# Shaping an antibody against a Uma2 family endonuclease

This site on a Uma2 family endonuclease from Actinomycetes poses a mixed chemical problem: acidic, basic and hydrophobic side chains crowd together on helix and strands. An antibody Fv must cover the greasy patches without leaving buried charges unpaired. The structures and binding effects described here may be plausible, but all are computed rather than measured.

Target sequence: MPVDKVLLVMEVTSSGADRDRKSKRYCYARGGVPLYLLIDRELEAVTLLGEPGGHADLIDYRQEIRVPFGKSLDLPEPFALTLETAEFK

Starting Fv: VH: QVQLVQSGAEVKKPGASVKVSCKASGYIIKYYYTNWMRQAPGQGLEWMGWIEAYFDRITYADKFQGRVTFTLDTSISTAYMELSRLRSDDTAVYYCARAGGEDYDYFNIPHIWGQGTLVTVSS VL: DVVMTQSPLSLPVTLGQPASISCRSSQSLKNILGLSLLHWYLQKPGQSPQLLIYLASKRASGVPDRFSGSGSGTDFTLKISRVEAEDVGVYYCMQGLHSPYTFGQGTKLEIK

A model of the two together, with the target as the first chain:
Amino acid sequence: MPVDKVLLVMEVTSSGADRDRKSKRYCYARGGVPLYLLIDRELEAVTLLGEPGGHADLIDYRQEIRVPFGKSLDLPEPFALTLETAEFK
Amino acid sequence: QVQLVQSGAEVKKPGASVKVSCKASGYIIKYYYTNWMRQAPGQGLEWMGWIEAYFDRITYADKFQGRVTFTLDTSISTAYMELSRLRSDDTAVYYCARAGGEDYDYFNIPHIWGQGTLVTVSS
Amino acid sequence: DVVMTQSPLSLPVTLGQPASISCRSSQSLKNILGLSLLHWYLQKPGQSPQLLIYLASKRASGVPDRFSGSGSGTDFTLKISRVEAEDVGVYYCMQGLHSPYTFGQGTKLEIK
């Protein structure tokens, strides 16, 4: 069976999931998922995380872009599309 | 109006610790990065790191690792920076700054700065 | 650490004349979206730094349009089309991509 590579993971969260949210961020970075897009209804923002890296217990995403709902976010290649965020409110 | 008000000037002896407070008004401190910088007299700006409570993340510049601690008390909208084992070359004005603003990229950029806190370390 | 090099370090300017400040980084400042995380601050005498330009070329709210920024990657320029007395102070570039974030040495702008 061929092994597929995940290029981007997108999740939508609501209040009350703070620990799972933080745990998933670590797991995706440790797994080397290049992009993690979090639609966060509590923060009312979209967070795009990229460049997973670090050493052992310090693994995290090295780049973070945060977009409040109502502003657009241009996704990097290979997606190369604009995400409109007003509708996530 | 968004505002950061810092604690007053401090005079310390080498080997002591100092804790600078930074009280926020006009925004929810939990949702923004709080950066800390310092500036020695007559010198340029130096970044010390940032803290944010929403994802429980703290970054210290390597130079200060092991000597500096950032904390937040969200109940009183106040960030703290504590620097231990002070040396004479730690004499500086210490600034807090909120990252973020009107544009999404602005969220990670120090924009609103406190008035600064002079810490003098002398024998 | 990323080294930020400003030029000149001292900039005497006649009122009403243009001014230009260069900032070079030892590494590319482009993030995953291709935006250059290079920012310009002015510290007026006795004041905290204030943000002038962010993301290389965007003016912060309330900053006069005589200030402009340009550049990408490693080479950046701040321009003032007509220097006014209120522009006196020290200008810093800052990179906000690579931890630890670093500032240039500063450029002291003076009227004369």

HC and LC mark the antibody's heavy and light chains, and residues without a prefix belong to the target. Numbering is sequential along each chain. Each mutant is made from, and compared with, the parent: the best design so far.

## HC Asp103Gln + LC Asn31Tyr

What follows from neutralizing a CDR-H3 acid and enlarging a CDR-L1 side chain?

Predicted affinity falls sharply. HC Asp103 only grazes Lys71, and LC Asn31 brushes Gln63 and Ile65. Such light contacts do not explain why the mutant cannot be placed reliably.

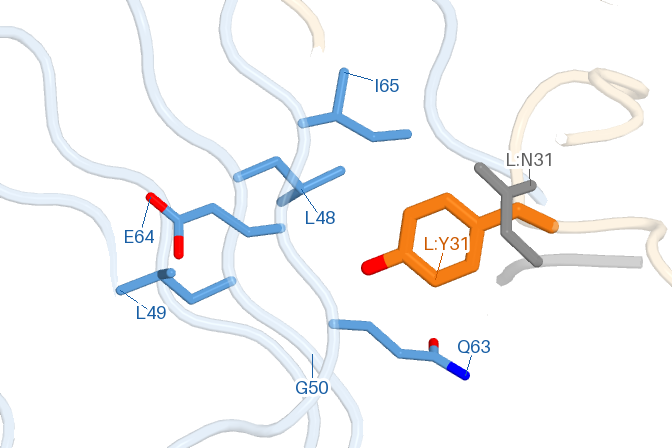
LC Asn31Tyr near Gln63 and Ile65, with the old side chain gray, the new one orange and target residues blue. Throughout, dashed lines are the polar contacts of just the one model drawn; the text counts only contacts that most of the models share.

## HC Tyr54Asn + HC Tyr104Ile + HC Phe107Glu + HC Asn108Asp

How does trading aromatic rings away while adding acids affect binding?

It is predicted to weaken binding greatly, leaving no dependable pose. In the parent's CDR-H2, HC Tyr54 hydrogen-bonds to Arg21 and Asp40 and lies against Glu42 and Leu43, while HC Tyr104 covers Val67. Losing either ring could matter; the other two positions make little or no contact.

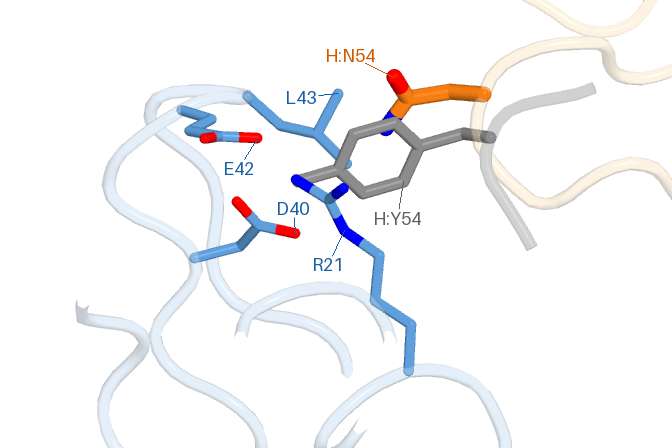
HC Tyr54Asn beside Arg21, Asp40, Glu42 and Leu43.

## HC Asp103Glu + HC Asp105Tyr + HC Phe107Asp + LC His98Asp

What happens when CDR-H3's acidic and aromatic positions are rearranged and CDR-L3 gains an acid?

Predicted affinity rises, and this mutant becomes the parent. Where their predecessors merely brushed Arg66, HC Tyr105 and HC Asp107 form main-chain hydrogen bonds with the backbones of Arg66 and Glu64, respectively, suggesting pairing along a strand edge. The new ring also meets Val67, Pro68 and Lys71. LC Asp98 gains a salt bridge to Arg62, whereas HC Glu103 has no lasting contact. No single substitution can take the credit.

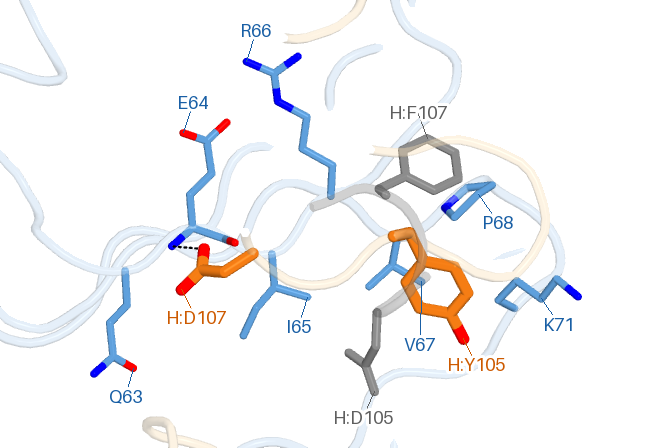
HC Asp105Tyr + HC Phe107Asp along the target from Gln63 to Pro68.

## HC Tyr54Arg + LC Ile32Lys

What do positive charges in CDR-H2 and CDR-L1 do?

They are predicted to be severely damaging, and no clear binding mode emerges. The HC Tyr54 ring is gone, and lysine replaces an isoleucine nestled against Leu48, Glu51 and Ile65. Nearby acids apparently cannot compensate for lost packing.

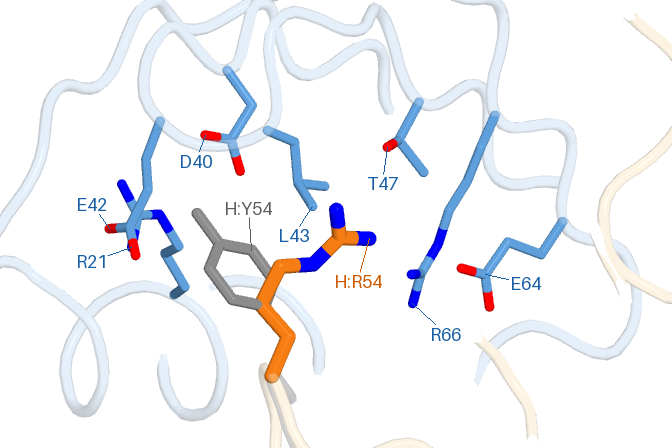
HC Tyr54Arg laid onto the parent's pose, near Arg21, Asp40 and Arg66.

## HC Tyr31Asn + HC Tyr105Asp + HC Asp107Phe + LC Ser99Asn

How do two CDR-H3 reversions fare alongside two new asparagines?

Predicted affinity decreases. Both reverted positions lose their backbone bonds to the strand, a likely cause. In CDR-H1, HC Asn31 keeps the tyrosine's contact with Leu43 but loses its bonds to Glu42 and Arg66. LC position 99 stays unengaged.

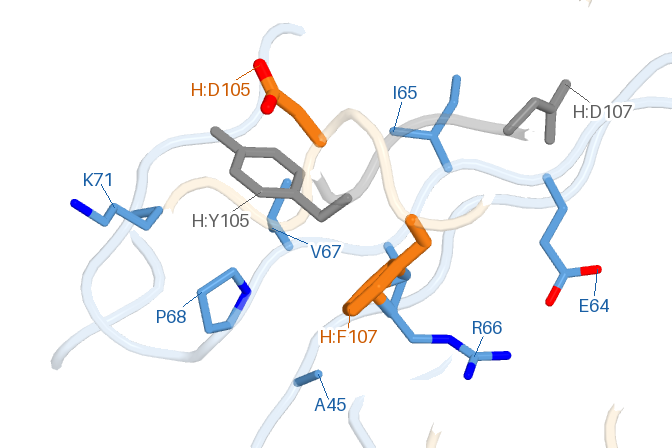
HC Tyr105Asp + HC Asp107Phe beside Glu64, Ile65 and Arg66.

## HC Tyr33Glu + HC Arg57Glu + HC Asp107Arg + LC Asp98Trp

What comes of changing the charge in four loops?

Binding is predicted to weaken drastically, with no trustworthy pose. In the parent, HC Tyr33 and HC Asp107 hydrogen-bond to Glu64, HC Arg57 pairs with Asp60, and LC Asp98 with Arg62. The new glutamates would probably face acids, and tryptophan cannot form a salt bridge.

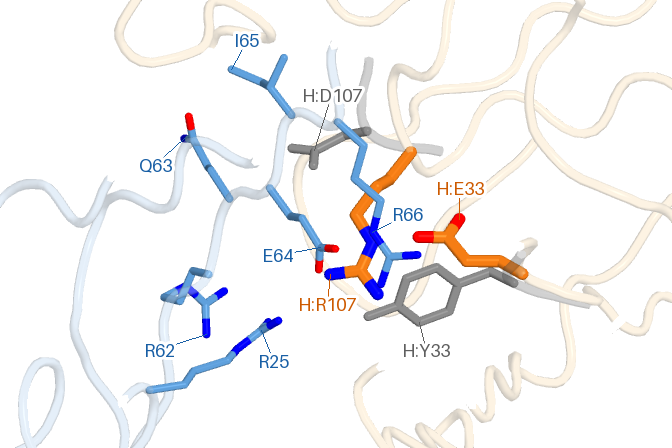
HC Asp107Arg + HC Tyr33Glu overlaid on the parent's pose, near Arg25, Glu64 and Arg66.

## HC Tyr31Gly + HC Glu52Asp + HC Ala99Asn + LC Ser36Asn

What is the effect of trimming two side chains and introducing two asparagines?

The combination is predicted to be advantageous and is carried forward. HC Gly31 gives up the tyrosine's grip on Glu42 and Leu43, HC Asp52 exchanges a salt bridge with Arg66 for proximity to acidic Glu64, and neither asparagine engages the target. These changes do not explain the gain, though new contacts from HC Tyr54 to Leu38 and Arg66 suggest that CDR-H2 seats better.

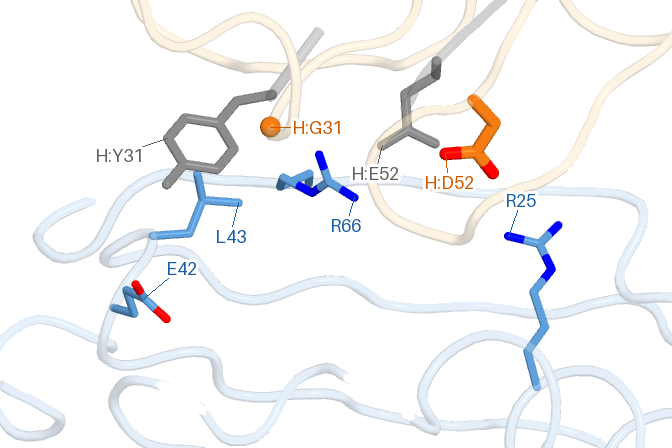
HC Tyr31Gly + HC Glu52Asp with Arg25, Glu42, Leu43 and Arg66.

## HC Tyr105Thr + HC Asp107Phe

What if CDR-H3 loses one ring and gains another two positions along?

Predicted affinity falls. HC Thr105 loses the backbone bond to Arg66 and only skims the strand. HC Phe107 rests against Glu64 and Arg66 but cannot keep the salt bridge that aspartate makes to Arg66 in this parent. Either loss may contribute.

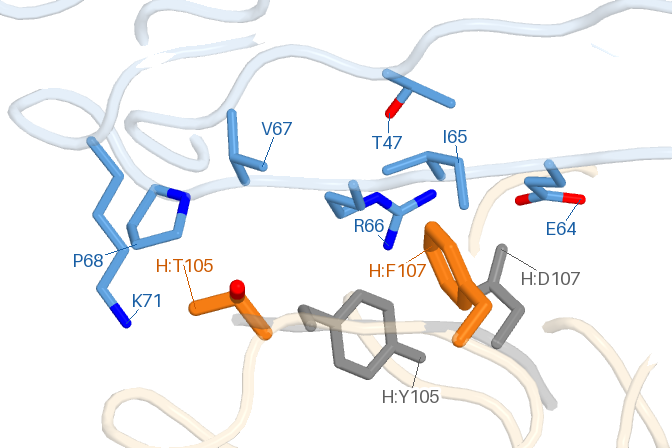
HC Tyr105Thr + HC Asp107Phe near Glu64, Arg66 and Val67.

## HC Tyr33Phe + HC Asp52Tyr + HC Tyr105Asn + LC Leu33Asp

How does redistributing tyrosines combine with an acid in CDR-L1?

The set is predicted to be highly damaging, and its placement is uncertain. LC Leu33 occupies a hydrophobic patch of Leu48, Ile65, Leu75 and Pro76, where burying aspartate is probably costly. HC Phe33 also lacks a hydroxyl to offer Glu64.

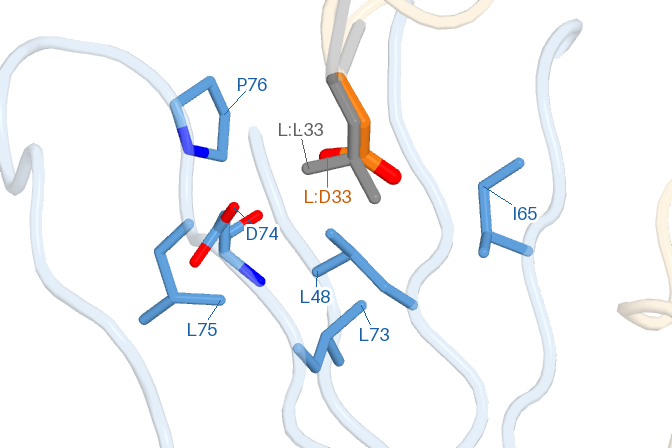
LC Leu33Asp laid onto the parent's pose, among Leu48, Ile65, Leu75 and Pro76.

## HC Tyr54Arg + HC Arg57Asp + HC Glu103Asp + LC Ile32Gln

What results from rearranging CDR-H2's charges, with changes in CDR-H3 and CDR-L1?

Predicted affinity decreases steeply, and no convincing complex forms. HC Arg57 bridges Asp60 and Glu64 in the parent, so aspartate would likely be repelled. Packing by HC Tyr54, by HC Glu103 against Lys71 and by LC Ile32 against Glu51 is also at risk.

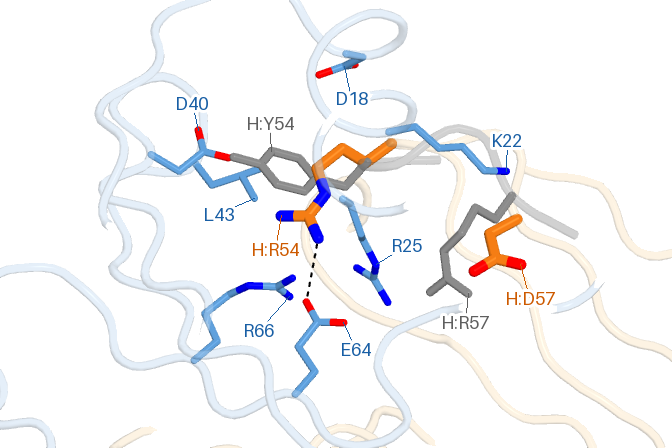
HC Tyr54Arg + HC Arg57Asp near Arg25, Asp40 and Glu64.

## HC Gly31Glu + HC Tyr54His + HC Tyr105Phe + HC Asp107Asn

How do three fairly conservative substitutions fare with a CDR-H1 glutamate?

Together they are predicted to weaken binding. HC His54 retains only the Leu43 contact, losing the hydrogen bonds to Arg21 and Asp40. That seems the likeliest cause, since HC Phe105 and HC Asn107 both bond to the strand's backbone and HC Glu31 makes no stable contact.

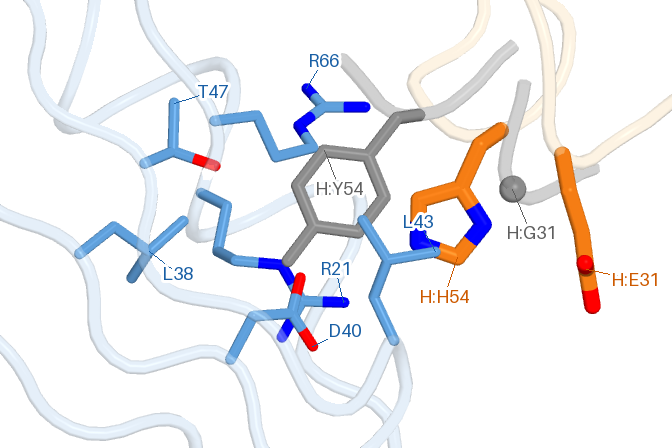
HC Tyr54His + HC Gly31Glu with Arg21, Asp40, Leu43 and Arg66.

## HC Arg57Val + HC Tyr105Trp + HC Asp107Gln + LC Ile32Gln

What happens with two charges removed, a larger ring and a more polar CDR-L1?

A large fall in predicted affinity follows. HC Val57 forfeits the salt bridges to Asp60 and Glu64, and HC Gln107 the one to Arg66. HC Trp105 keeps its backbone bond, while LC Gln32 bonds to Glu51 instead of Gln63. Lost charge pairing is a plausible explanation.

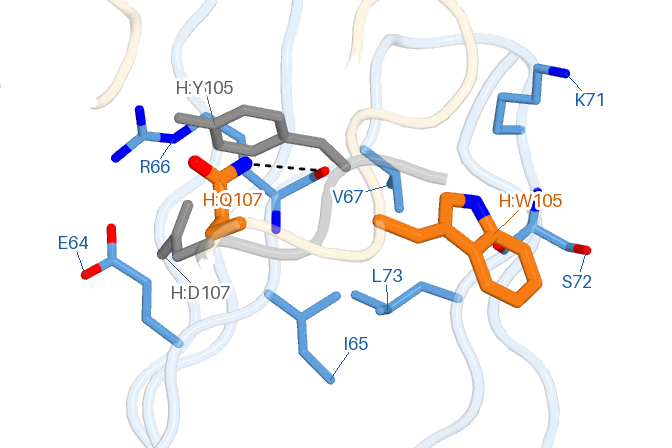
HC Tyr105Trp + HC Asp107Gln near Glu64, Arg66 and Val67, with the parent laid onto the new pose.

## HC Asp52Trp + HC Tyr54Lys + HC Tyr106Val + HC Asp107Tyr

What does relocating aromatic rings within CDR-H2 and CDR-H3 do?

It is predicted to be very damaging, leaving the binding mode unresolved. The rings that meet Leu38 and Leu43 (HC Tyr54) and Ile65 (HC Tyr106) disappear, and the new ones may crowd the area around Glu64.

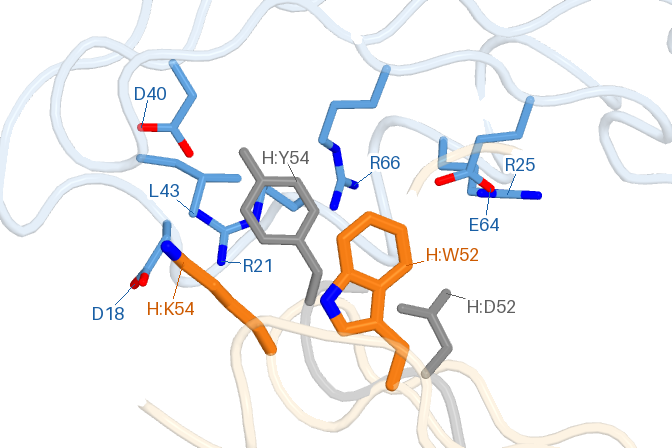
HC Tyr54Lys + HC Asp52Trp superimposed on the parent's pose, near Arg21, Asp40 and Glu64.

## HC Tyr54Arg + HC Glu103Gly

How does a CDR-H2 arginine behave alongside a CDR-H3 glycine?

Predicted affinity falls far, and no reliable pose remains. Arginine might pair with Asp40, but would sit near Arg21 and Arg66, where a neutral ring probably fits better. Glycine also removes the side chain at the position touching Lys71, so the cause is not isolated.

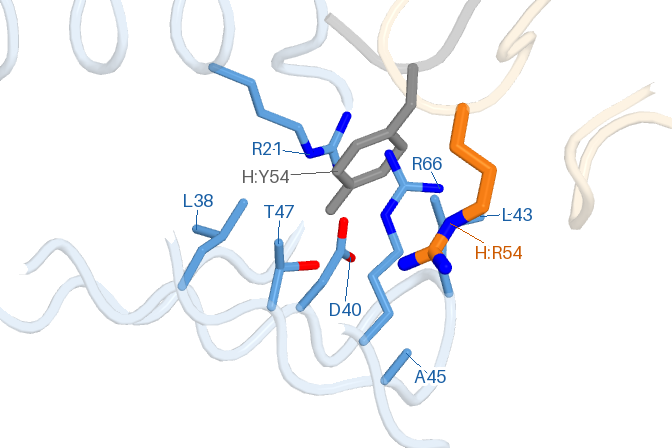
HC Tyr54Arg among Arg21, Leu38, Asp40 and Arg66.

## HC Phe55Ile + HC Arg57Lys + HC Tyr106Val + LC Leu33Phe

What if side-chain shapes change while every charge is kept?

Binding is predicted to weaken greatly. HC Phe55 spans Arg21, Arg25, Leu38, Thr47, Leu49 and Glu64, whereas isoleucine reaches only Arg21 and Lys22. HC Lys57 holds Asp60 but not Glu64. Because HC Val106 and LC Phe33 still meet Ile65, the CDR-H2 losses look most responsible.

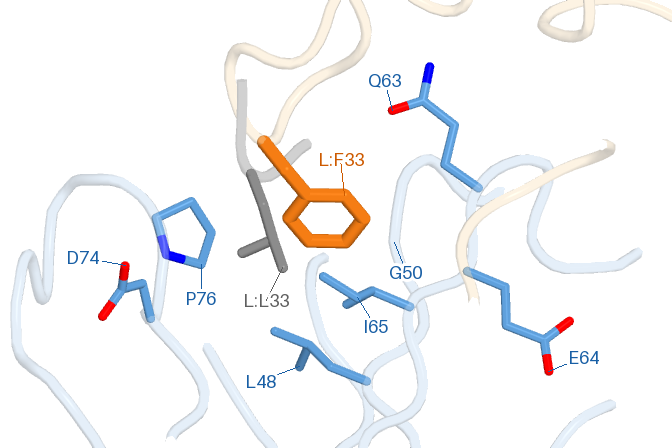
LC Leu33Phe beside Leu48, Gln63, Ile65 and Pro76.

## HC Pro110Leu + LC Gly34Asn

What follows from replacing a CDR-H3 proline and a CDR-L1 glycine?

The pair is predicted to strengthen binding and is kept. Neither position steadily touches the target before or after, but HC Asp107 regains its backbone bond with Glu64. Proline and glycine strongly influence backbone geometry, so the effect may come through loop shape.

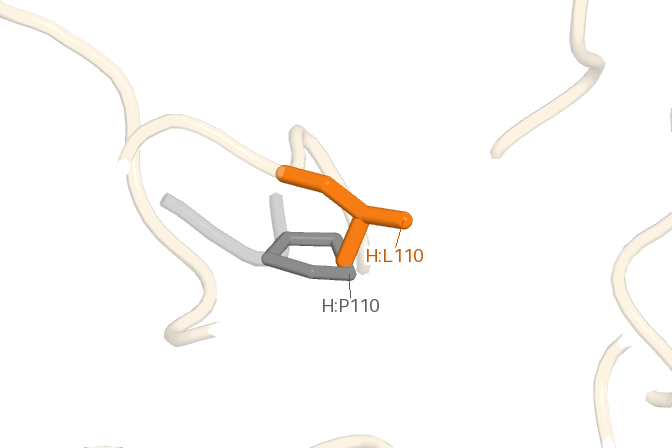
HC Pro110Leu, with no target residue close enough to draw.

## The resulting design

This last mutant is the best overall. Its predicted affinity is far above that of the starting Fv, although the modelled interface is only moderately certain.

Final Fv: VH: QVQLVQSGAEVKKPGASVKVSCKASGYIIKGYYTNWMRQAPGQGLEWMGWIDAYFDRITYADKFQGRVTFTLDTSISTAYMELSRLRSDDTAVYYCARNGGEEYYYDNILHIWGQGTLVTVSS VL: DVVMTQSPLSLPVTLGQPASISCRSSQSLKNILNLNLLHWYLQKPGQSPQLLIYLASKRASGVPDRFSGSGSGTDFTLKISRVEAEDVGVYYCMQGLDSPYTFGQGTKLEIK

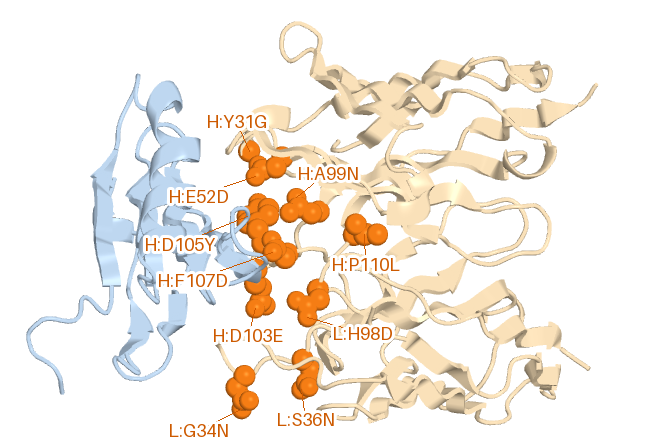
The final complex, with the target pale blue, the binder pale orange and side chains that differ from the start as orange spheres.

## What this target wants

The predictions favor an aromatic anchor in CDR-H2: HC Tyr54 bonding to Arg21 and Asp40, and HC Phe55 reaching Leu38 and Leu49. They also favor CDR-H3 pairing with the backbone at Glu64 and Arg66, with an aromatic residue at HC 105 and aspartate at HC 107. Around this core, the preferred design has hydrophobic LC Ile32 and LC Leu33 near Ile65, HC Tyr33 bonding to Glu64, and salt bridges from HC Arg57 to Asp60 and LC Asp98 to Arg62.

The predictions argue against replacing HC Tyr54, especially with a positive charge, removing the arginine at HC 57, or making LC 32 or LC 33 polar. Since every mutant combines substitutions, these preferences for individual positions remain inferences.